# Nanobody mutations against a DUF2190 domain-containing protein

Target, a DUF2190 domain-containing protein from Pseudomonadota: MAGTAGFAGALANGVIHVYSGPQPVNADAAPTGTLLGIITKDAGAFTPGSATNGLTFAAAANGGVTKSADVWKFVGLAAGTAGWFRHVGNAVDDGSVSATLPRLDGAIAAGAGDLRMSSVAITVGVPVTVDVYSFAIPAQ

Starting nanobody, numbered sequentially: QVQLVESGGGLVQPRGSLRLSCAASGFTFRIKFMSWYRQAPGKEREMVSTIDYDNGRGNYSDSVKGRFTISRDNAKNTVYLHMNSLKPEDTAVYYCNAVYFNINPWGQGTQVTVSS

In silico complex, binder last:
């Protein structure tokens, strides 16, 4: 298990996928539900291998990692209620079953959880911003 | 490498029609969505339409509902935006975007100008 900087580094300059429905059994599994959007910096274009518009963190503190001051944003691809998210790193991740790709899954609920957005009711073409994102590094 | 190439833009009169094309190549994954966005001078880029590859269903922003139709040709890996009843407000650079998991490529855009 890498320390705070190591795990945050594995996800650095990545993106977050937002899905409807229940979260899969673990992050190694393929996604469930409908893809509602992909969070990038300013809802900008993203290509694996490039840091451009990838999501960055504030400096790690108190055993936790939080979003940077950048605007984290997506535009709704499909209508639905956001149920869970998958944070992936900067490398290609096609969503297939993988025990080795860095991934962090979490539940989404209105006003609760590690990822808090301006809305959990997603409408096609409507922008959604991230208000809060944080996660704890496992104790070690 | 994945590429998206838009075409079909041009100058058109109000109430006219255009068909934009977005040809996709270099995919090794199944696309989840193809979308059209537009950006007018001095404005933020906004989504116009998206097509869900799982069910083929098109979705539209309110500003274009009833006037624009998105469709696809899977044999050609091409998505179309059929634009009818065009207005001066539709003048913008139109961009194609594809989504498959953490790969989110964009085209270079095609200019649509609606003028009297």
């Amino acid at each position: 298990m890498a320390g705070t900087a190591g795990f945050a580094g594995a996800l650095a300059n990545g993106v977050i996928h937002v899905y409807s429905g229940p979260q899969p059994v673990n992050a190694d599994a393929a996604p469930t539900g409908t893809l509602l959007g992909i969070i990038t910096k300013d809802a900008g274009a993203f290509t694996p291998g490039s840091a451009t518009n990838g999501l960055t963190f504030a400096a790690a503190a108190n055993g936790g990692v939080t979003k940077s001051a950048d605007v984290w944003k997506f535009v709704g691809l499909a209508a639905g209620t956001a149920g869970w998210f998958r944070h992936v790193g900067n490398a290609v991740d096609d969503g297939s079953v993988s025990a080795t790709l860095p991934r962090l899954d979490g539940a989404i609920a209105a006003g609760a959880g590690d990822l808090r957005m301006s809305s959990v009711a997603i409408t096609v073409g409507v922008p959604v911003t991230v208000d809060v994102y944080s996660f704890a590094i496992p104790a070690q | 490498q994945v590429q998206l190439v838009e075409s079909g833009g041009g100058l058109v009169q109000p109430r006219g029609s255009l068909r934009l094309s977005c040809a996709a190549s270099g995919f090794t994954f199944r696309i989840k969505f193809m979308s059209w966005y537009r950006q007018a001078p001095g404005k933020e880029r906004e989504m116009v339409s998206t097509i869900d590859y799982d069910n083929g269903r098109g979705n539209y922003s309110d500003s274009v509902k009833g006037r624009f139709t998105i469709s696809r040709d899977n044999a050609k890996n091409t998505v179309y935006l059929h634009m009818n009843s065009l207005k001066p407000e539709d003048t913008a650079v139109y961009y194609c975007n594809a989504v498959y998991f953490n790969i989110n490529p964009w085209g270079q855009g095609t200019q649509v100008t609606v003028s009297s």

The structures and binding effects described here were computed, not measured.

## Step 1: Phe101 to Leu, Ile103 to Asp, Asn104 to Ile

In the nanobody's CDR3, Phe101 lay against target His17, Pro31, Asp94 and Gly95, with a backbone hydrogen bond to His17. Ile103 touched target Pro48, and Asn104 paired backbones with target Phe46. Together, the mutations gave a far better predicted binder, which became the baseline.

Leu101 met target Val92 and Asp94 but lost His17, while Asp103 kept Pro48. Ile104 retained the backbone pairing and reached target Ile38, a hydrophobic match that may have contributed.

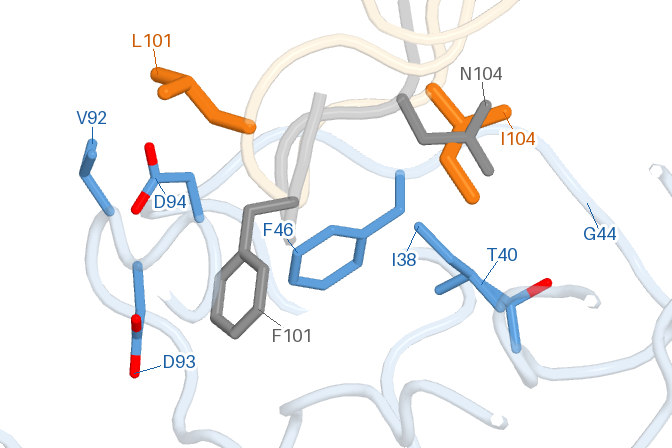
Phe101 to Leu and Asn104 to Ile near target Ile38, Phe46, Val92 and Asp94, with old side chains gray, new ones orange and target residues blue. These views use one predicted model apiece and draw its polar contacts as dashes; the text follows the consensus of the predictions, so the two can differ.

## Step 2: Ser35 to Arg, Asp103 to Leu

Ser35 in CDR1 grazed target Leu77, and Asp103 rested on target Pro48. The predicted binding call was a large loss. No reliable pose emerged, possibly because long, charged arginine fitted poorly beside a leucine.

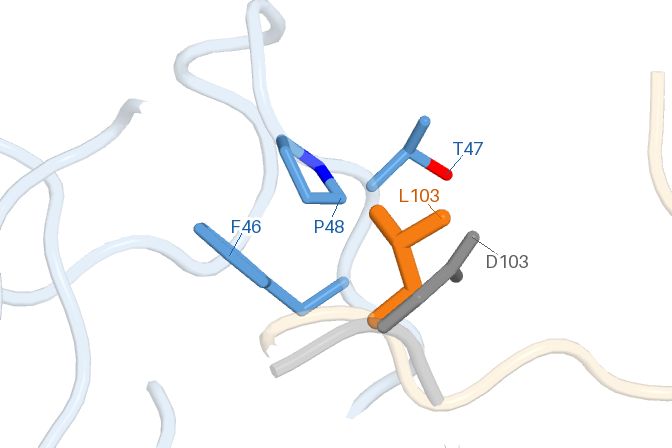
Asp103 to Leu, overlaid on the earlier pose, near target Phe46, Thr47 and Pro48.

## Step 3: Phe33 to Ile

Phe33 in CDR1 lay against target Leu35 and Leu77. Predicted affinity fell far below the baseline's. The complex could not be modelled confidently, suggesting that hydrophobicity alone could not replace the ring's breadth and reach.

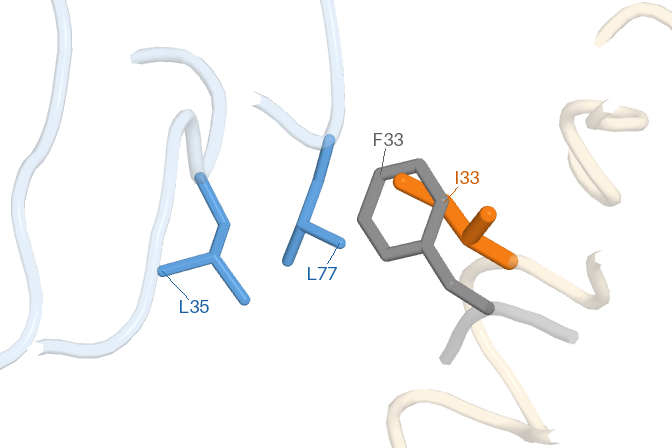
Phe33 to Ile beside target Leu35 and Leu77.

## Step 4: Leu101 to Pro, Asn102 to Leu, Pro105 to Tyr

Leu101 touched target Val92 and Asp94, and Pro105 brushed target Phe46. Asn102 contacted target Phe46, Val92 and Asp93 and hydrogen-bonded to the backbone of Ala91 and Asp93. Computed binding was sharply down. The pose was uncertain, and removing one proline while adding another may have reshaped CDR3.

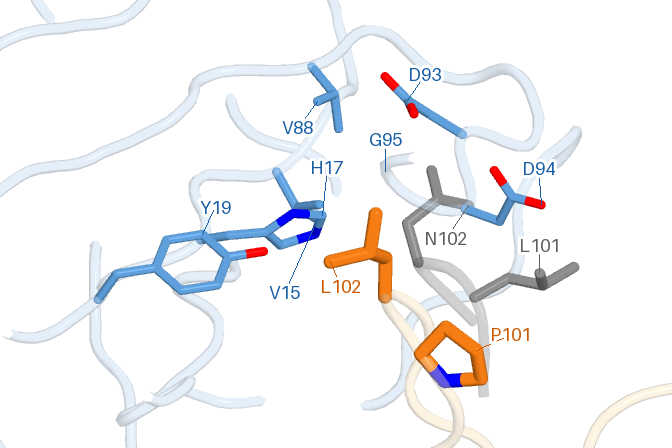
Leu101 to Pro and Asn102 to Leu near target His17, Asp93 and Asp94.

## Step 5: Val99 to Ile, Asn102 to Lys, Asp103 to Asn

Val99 in CDR3 sat against target Ile38 and Leu77, Asn102 bonded to the target's backbone, and Asp103 touched target Pro48. In the prediction, these changes seemed to hurt badly. No dependable pose was found, though lysine may have been too long for position 102.

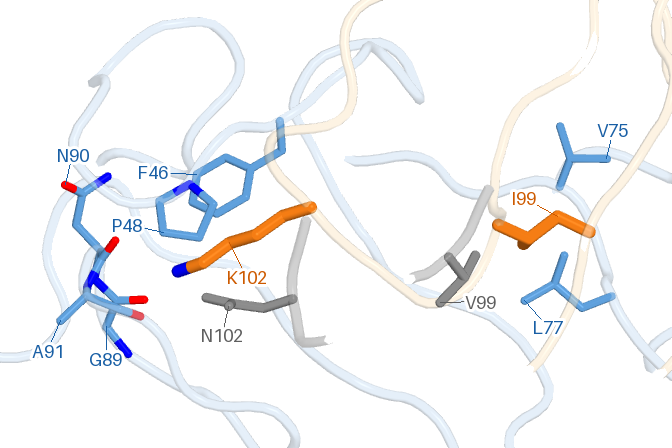
Val99 to Ile and Asn102 to Lys, overlaid on the earlier pose, near target Phe46, Leu77 and Ala91.

## Step 6: Lys32 to Asn, Phe33 to Leu

Lys32 in CDR1 skimmed target Leu35 and Asp94, while Phe33 covered target Leu35 and Leu77. The pair made a much worse predicted binder. Its placement was unresolved, consistent with a need for the ring at 33, although Asn32 may share the blame.

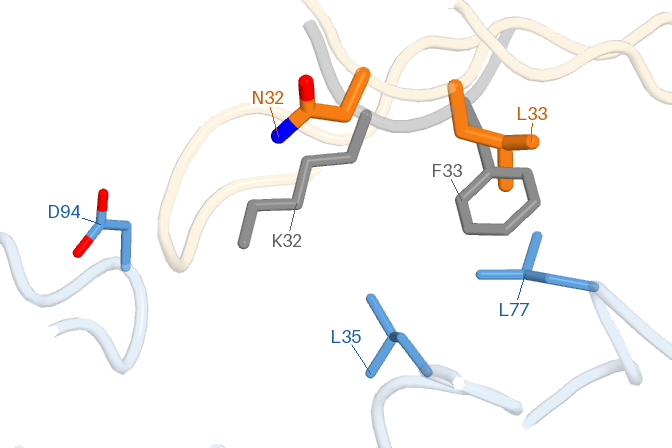
Lys32 to Asn and Phe33 to Leu, overlaid on the earlier pose, near target Leu35, Leu77 and Asp94.

## Step 7: Asn102 to Thr

Asn102 touched target Phe46, Val92 and Asp93 and bonded to the backbone of Ala91 and Asp93. The computed binding call was a large gain, and Thr102 joined the baseline.

Threonine traded those interactions for contact with target Asp94. Leu101 now lay against target His17 and formed a backbone hydrogen bond to it, while Lys32 took over target Leu35 from Phe33. The compact side chain probably let its neighbours settle better.

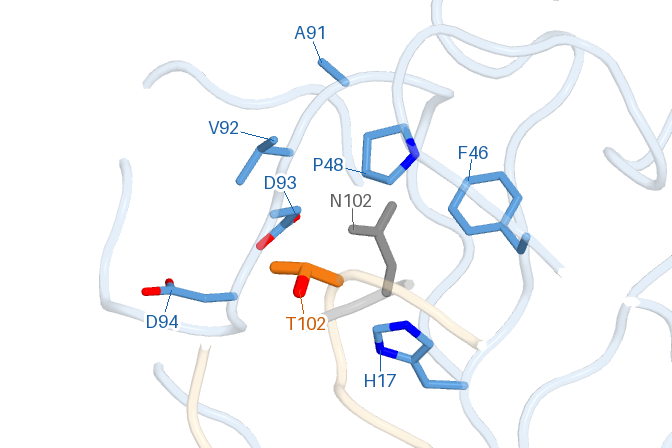
Asn102 to Thr near target His17, Ala91, Asp93 and Asp94.

## Step 8: Val99 to Ile, Leu101 to Asp, Thr102 to Phe

Val99 contacted target Ile38 and Leu77, Leu101 met target His17, Leu35 and Asp94, and Thr102 touched target Asp94. Modelled affinity stood well below the baseline's.

Ile99 kept both partners, Phe102 reached target Pro48 and Val92, and Asp103 gained a hydrogen bond to target Thr47. However, Asp101 retained only target Asp94, where like charges may have repelled, and Lys32 left target Leu35.

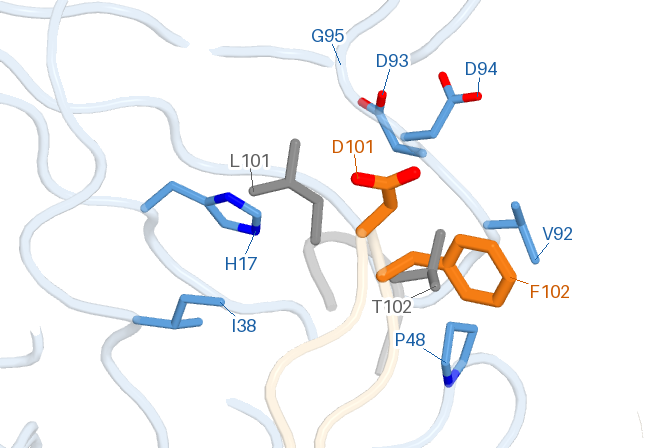
Leu101 to Asp and Thr102 to Phe near target His17, Pro48, Val92 and Asp94.

## Step 9: Leu101 to Tyr

Leu101 nestled among target His17, Leu35 and Asp94. Predicted binding was down.

Tyrosine still touched His17 and Asp94 but lost Leu35 and the backbone bond to His17. Lys32 and Thr102 also slipped off target Leu35 and Asp94, respectively, so the bulky ring likely displaced its surroundings.

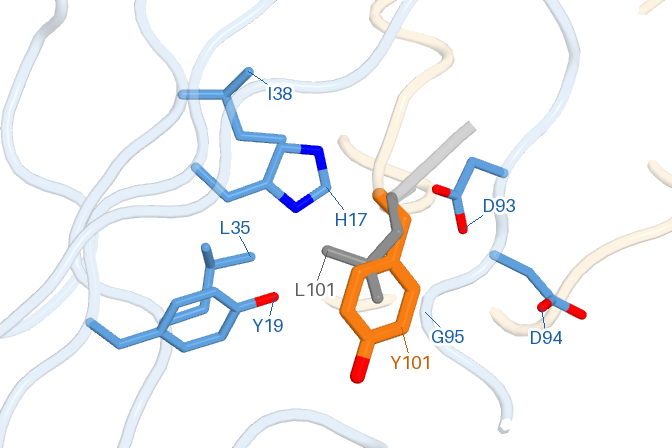
Leu101 to Tyr near target His17, Leu35 and Asp94.

## Step 10: Phe33 to Ile, Ser35 to Glu, Leu101 to Phe

Phe33 lay on target Leu77, which Ser35 grazed, and Leu101 held target His17, Leu35 and Asp94. The combination seemed to hurt computed binding severely. No credible pose resulted. Ile33 had already been damaging alone and might have been enough here.

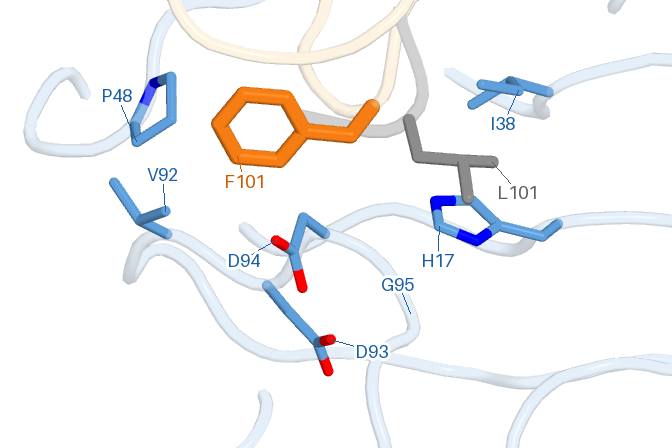
Leu101 to Phe, overlaid on the earlier pose, near target His17 and Asp94.

## Step 11: Phe29 to Ser, Arg30 to Gly

In the baseline's CDR1, Phe29 touched target Val92 and Asp94, while Arg30 had no lasting contact. The result was a better predicted binder, and both mutations were carried forward. Neither new residue touched the target consistently, so the contacts did not explain the gain.

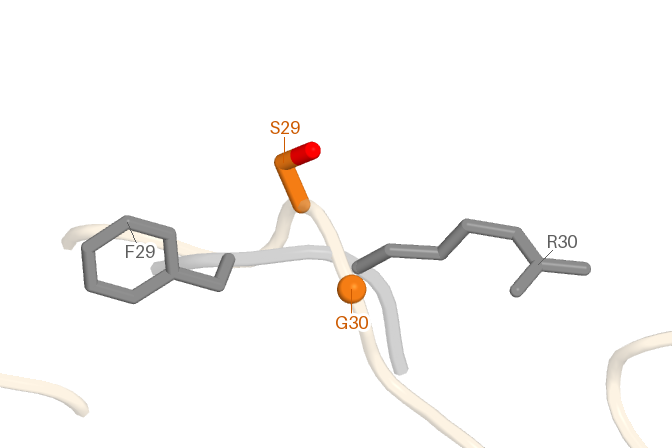
Phe29 to Ser and Arg30 to Gly, with the old binder overlaid on the new pose and no target residue close enough to draw.

## Step 12: Tyr100 to His, Pro105 to Tyr

These CDR3 residues only brushed the target, Tyr100 at Ile38 and Pro105 at Phe46. The modelled binding call was a heavy loss.

His100 made no stable contact, and Tyr105 grazed target Thr47. Ile104 shifted its packing from target Phe46 to Ala45, and Lys32 left target Leu35. One or both original residues may have supported the loop's shape.

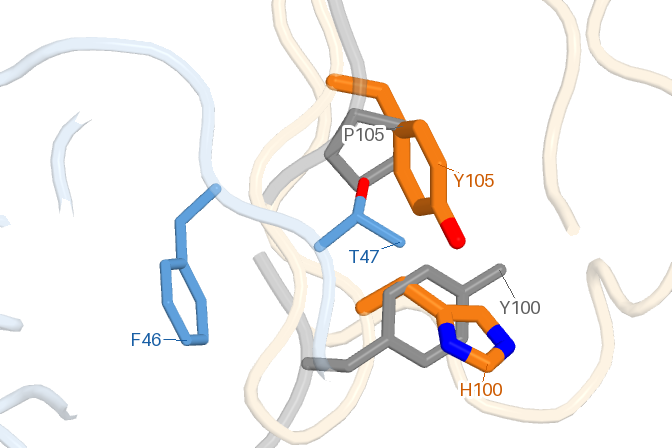
Tyr100 to His and Pro105 to Tyr near target Phe46 and Thr47.

## Step 13: Thr102 to Asn, Ile104 to Leu

Thr102 touched target Asp94. Ile104 lay against target Ile38 and Phe46, pairing backbones with the latter. Expected affinity dropped far below the baseline's.

Leu104 preserved those contacts, Asn102 recovered its bonds to target Ala91 and Asp93, and Asp103 bonded to target Thr47. Yet Leu101 lost its bond to target His17, Lys32 left target Leu35, and Val99 left target Ile38. Undoing step 7 was the likelier cause.

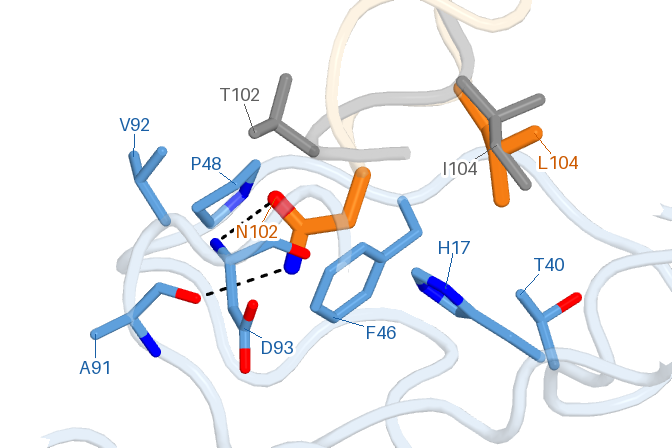
Thr102 to Asn and Ile104 to Leu near target Phe46, Ala91 and Asp93.

## Step 14: Asn59 to Trp, Leu101 to Arg, Asp103 to Leu

Asn59 in CDR2 touched target Val124, Leu101 met target His17, Leu35 and Asp94, and Asp103 rested on target Pro48. Predicted binding was steeply down. The pose was unreliable, perhaps because tryptophan or arginine crowded the interface.

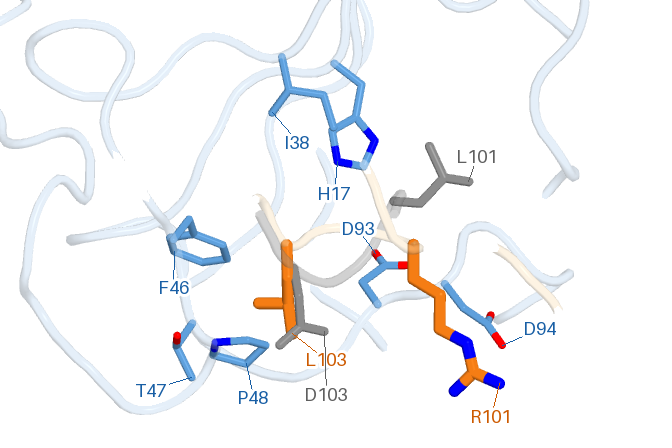
Leu101 to Arg and Asp103 to Leu, overlaid on the earlier pose, near target His17, Pro48 and Asp94.

## Step 15: Asn59 to Ser

Asn59 lay against target Val124. The change seemed to do essentially nothing to predicted binding, and the baseline kept Asn59. Serine maintained the contact, suggesting that the amide was dispensable.

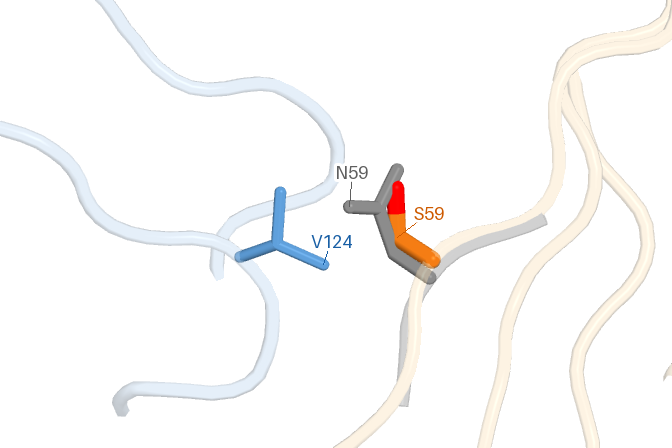
Asn59 to Ser beside target Val124.

## Step 16: Thr50 to Tyr, Val99 to Thr, Asp103 to Phe

Thr50 in CDR2 skimmed target Leu77 and Val124, Val99 contacted target Ile38 and Leu77, and Asp103 touched target Pro48. These mutations gave a far worse predicted binder. No trustworthy pose emerged. The added rings, or a hydroxyl facing hydrophobic residues at 99, could have been responsible.

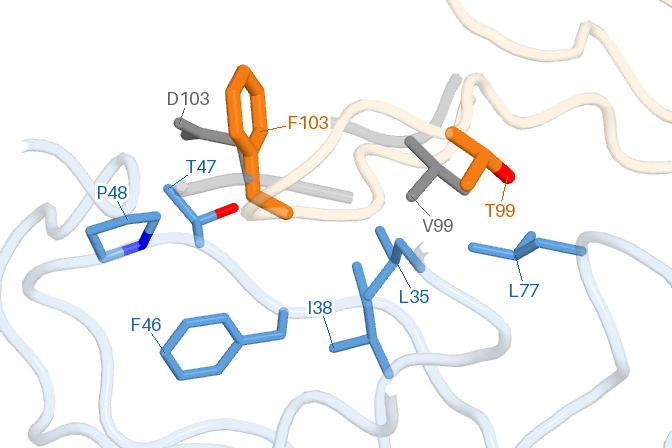
Val99 to Thr and Asp103 to Phe near target Ile38, Pro48 and Leu77.

## Step 17: Asn59 to His, Leu101 to Lys, Ile104 to Ser

Asn59 touched target Val124, Leu101 met target His17, Leu35 and Asp94, and Ile104 lay on target Ile38 and Phe46. The computed binding call was a large loss. The pose was doubtful, plausibly because two hydrophobic anchors became polar at once.

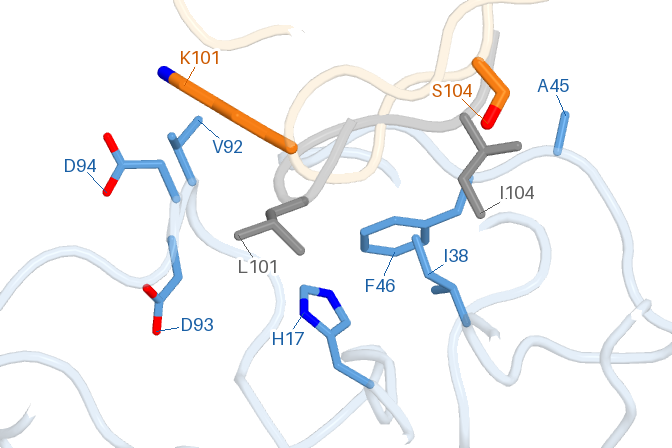
Leu101 to Lys and Ile104 to Ser near target His17, Ile38, Phe46 and Asp94.

## Final design

The best design came from step 11 and was predicted to bind far better than the start, with a confidently modelled interface. It carried Ser29, Gly30, Leu101, Thr102, Asp103 and Ile104.

Final sequence: QVQLVESGGGLVQPRGSLRLSCAASGFTSGIKFMSWYRQAPGKEREMVSTIDYDNGRGNYSDSVKGRFTISRDNAKNTVYLHMNSLKPEDTAVYYCNAVYLTDIPWGQGTQVTVSS

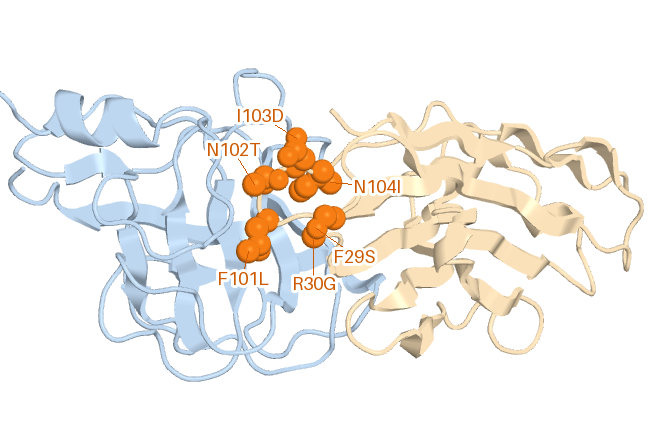
The final complex, with the target pale blue, the nanobody pale orange and the mutated side chains as orange spheres.

## What the target wants

The predictions favored hydrophobic coverage of target Leu35, Ile38, Phe46 and Leu77, with backbone hydrogen bonds to target His17 and Phe46. Single mutations supported the nanobody's Phe33 over isoleucine, Leu101 over tyrosine and compact Thr102 over asparagine. Position 59 accepted either asparagine or serine.

Val99, Asp103 and Ile104 belonged to the best design but were never tested alone. Lys32 met target Leu35, while the unmutated framework residues Tyr37, Met47 and Trp106 covered target Val75, Gly125 and Ala45.

The predictions argued against losing the ring at 33 or adding one at 101. Less certainly, since these came in combinations, they disfavored charge at 35 or 101, bulk at 102, hydrophobic replacements for Asp103 and tyrosine in place of Pro105.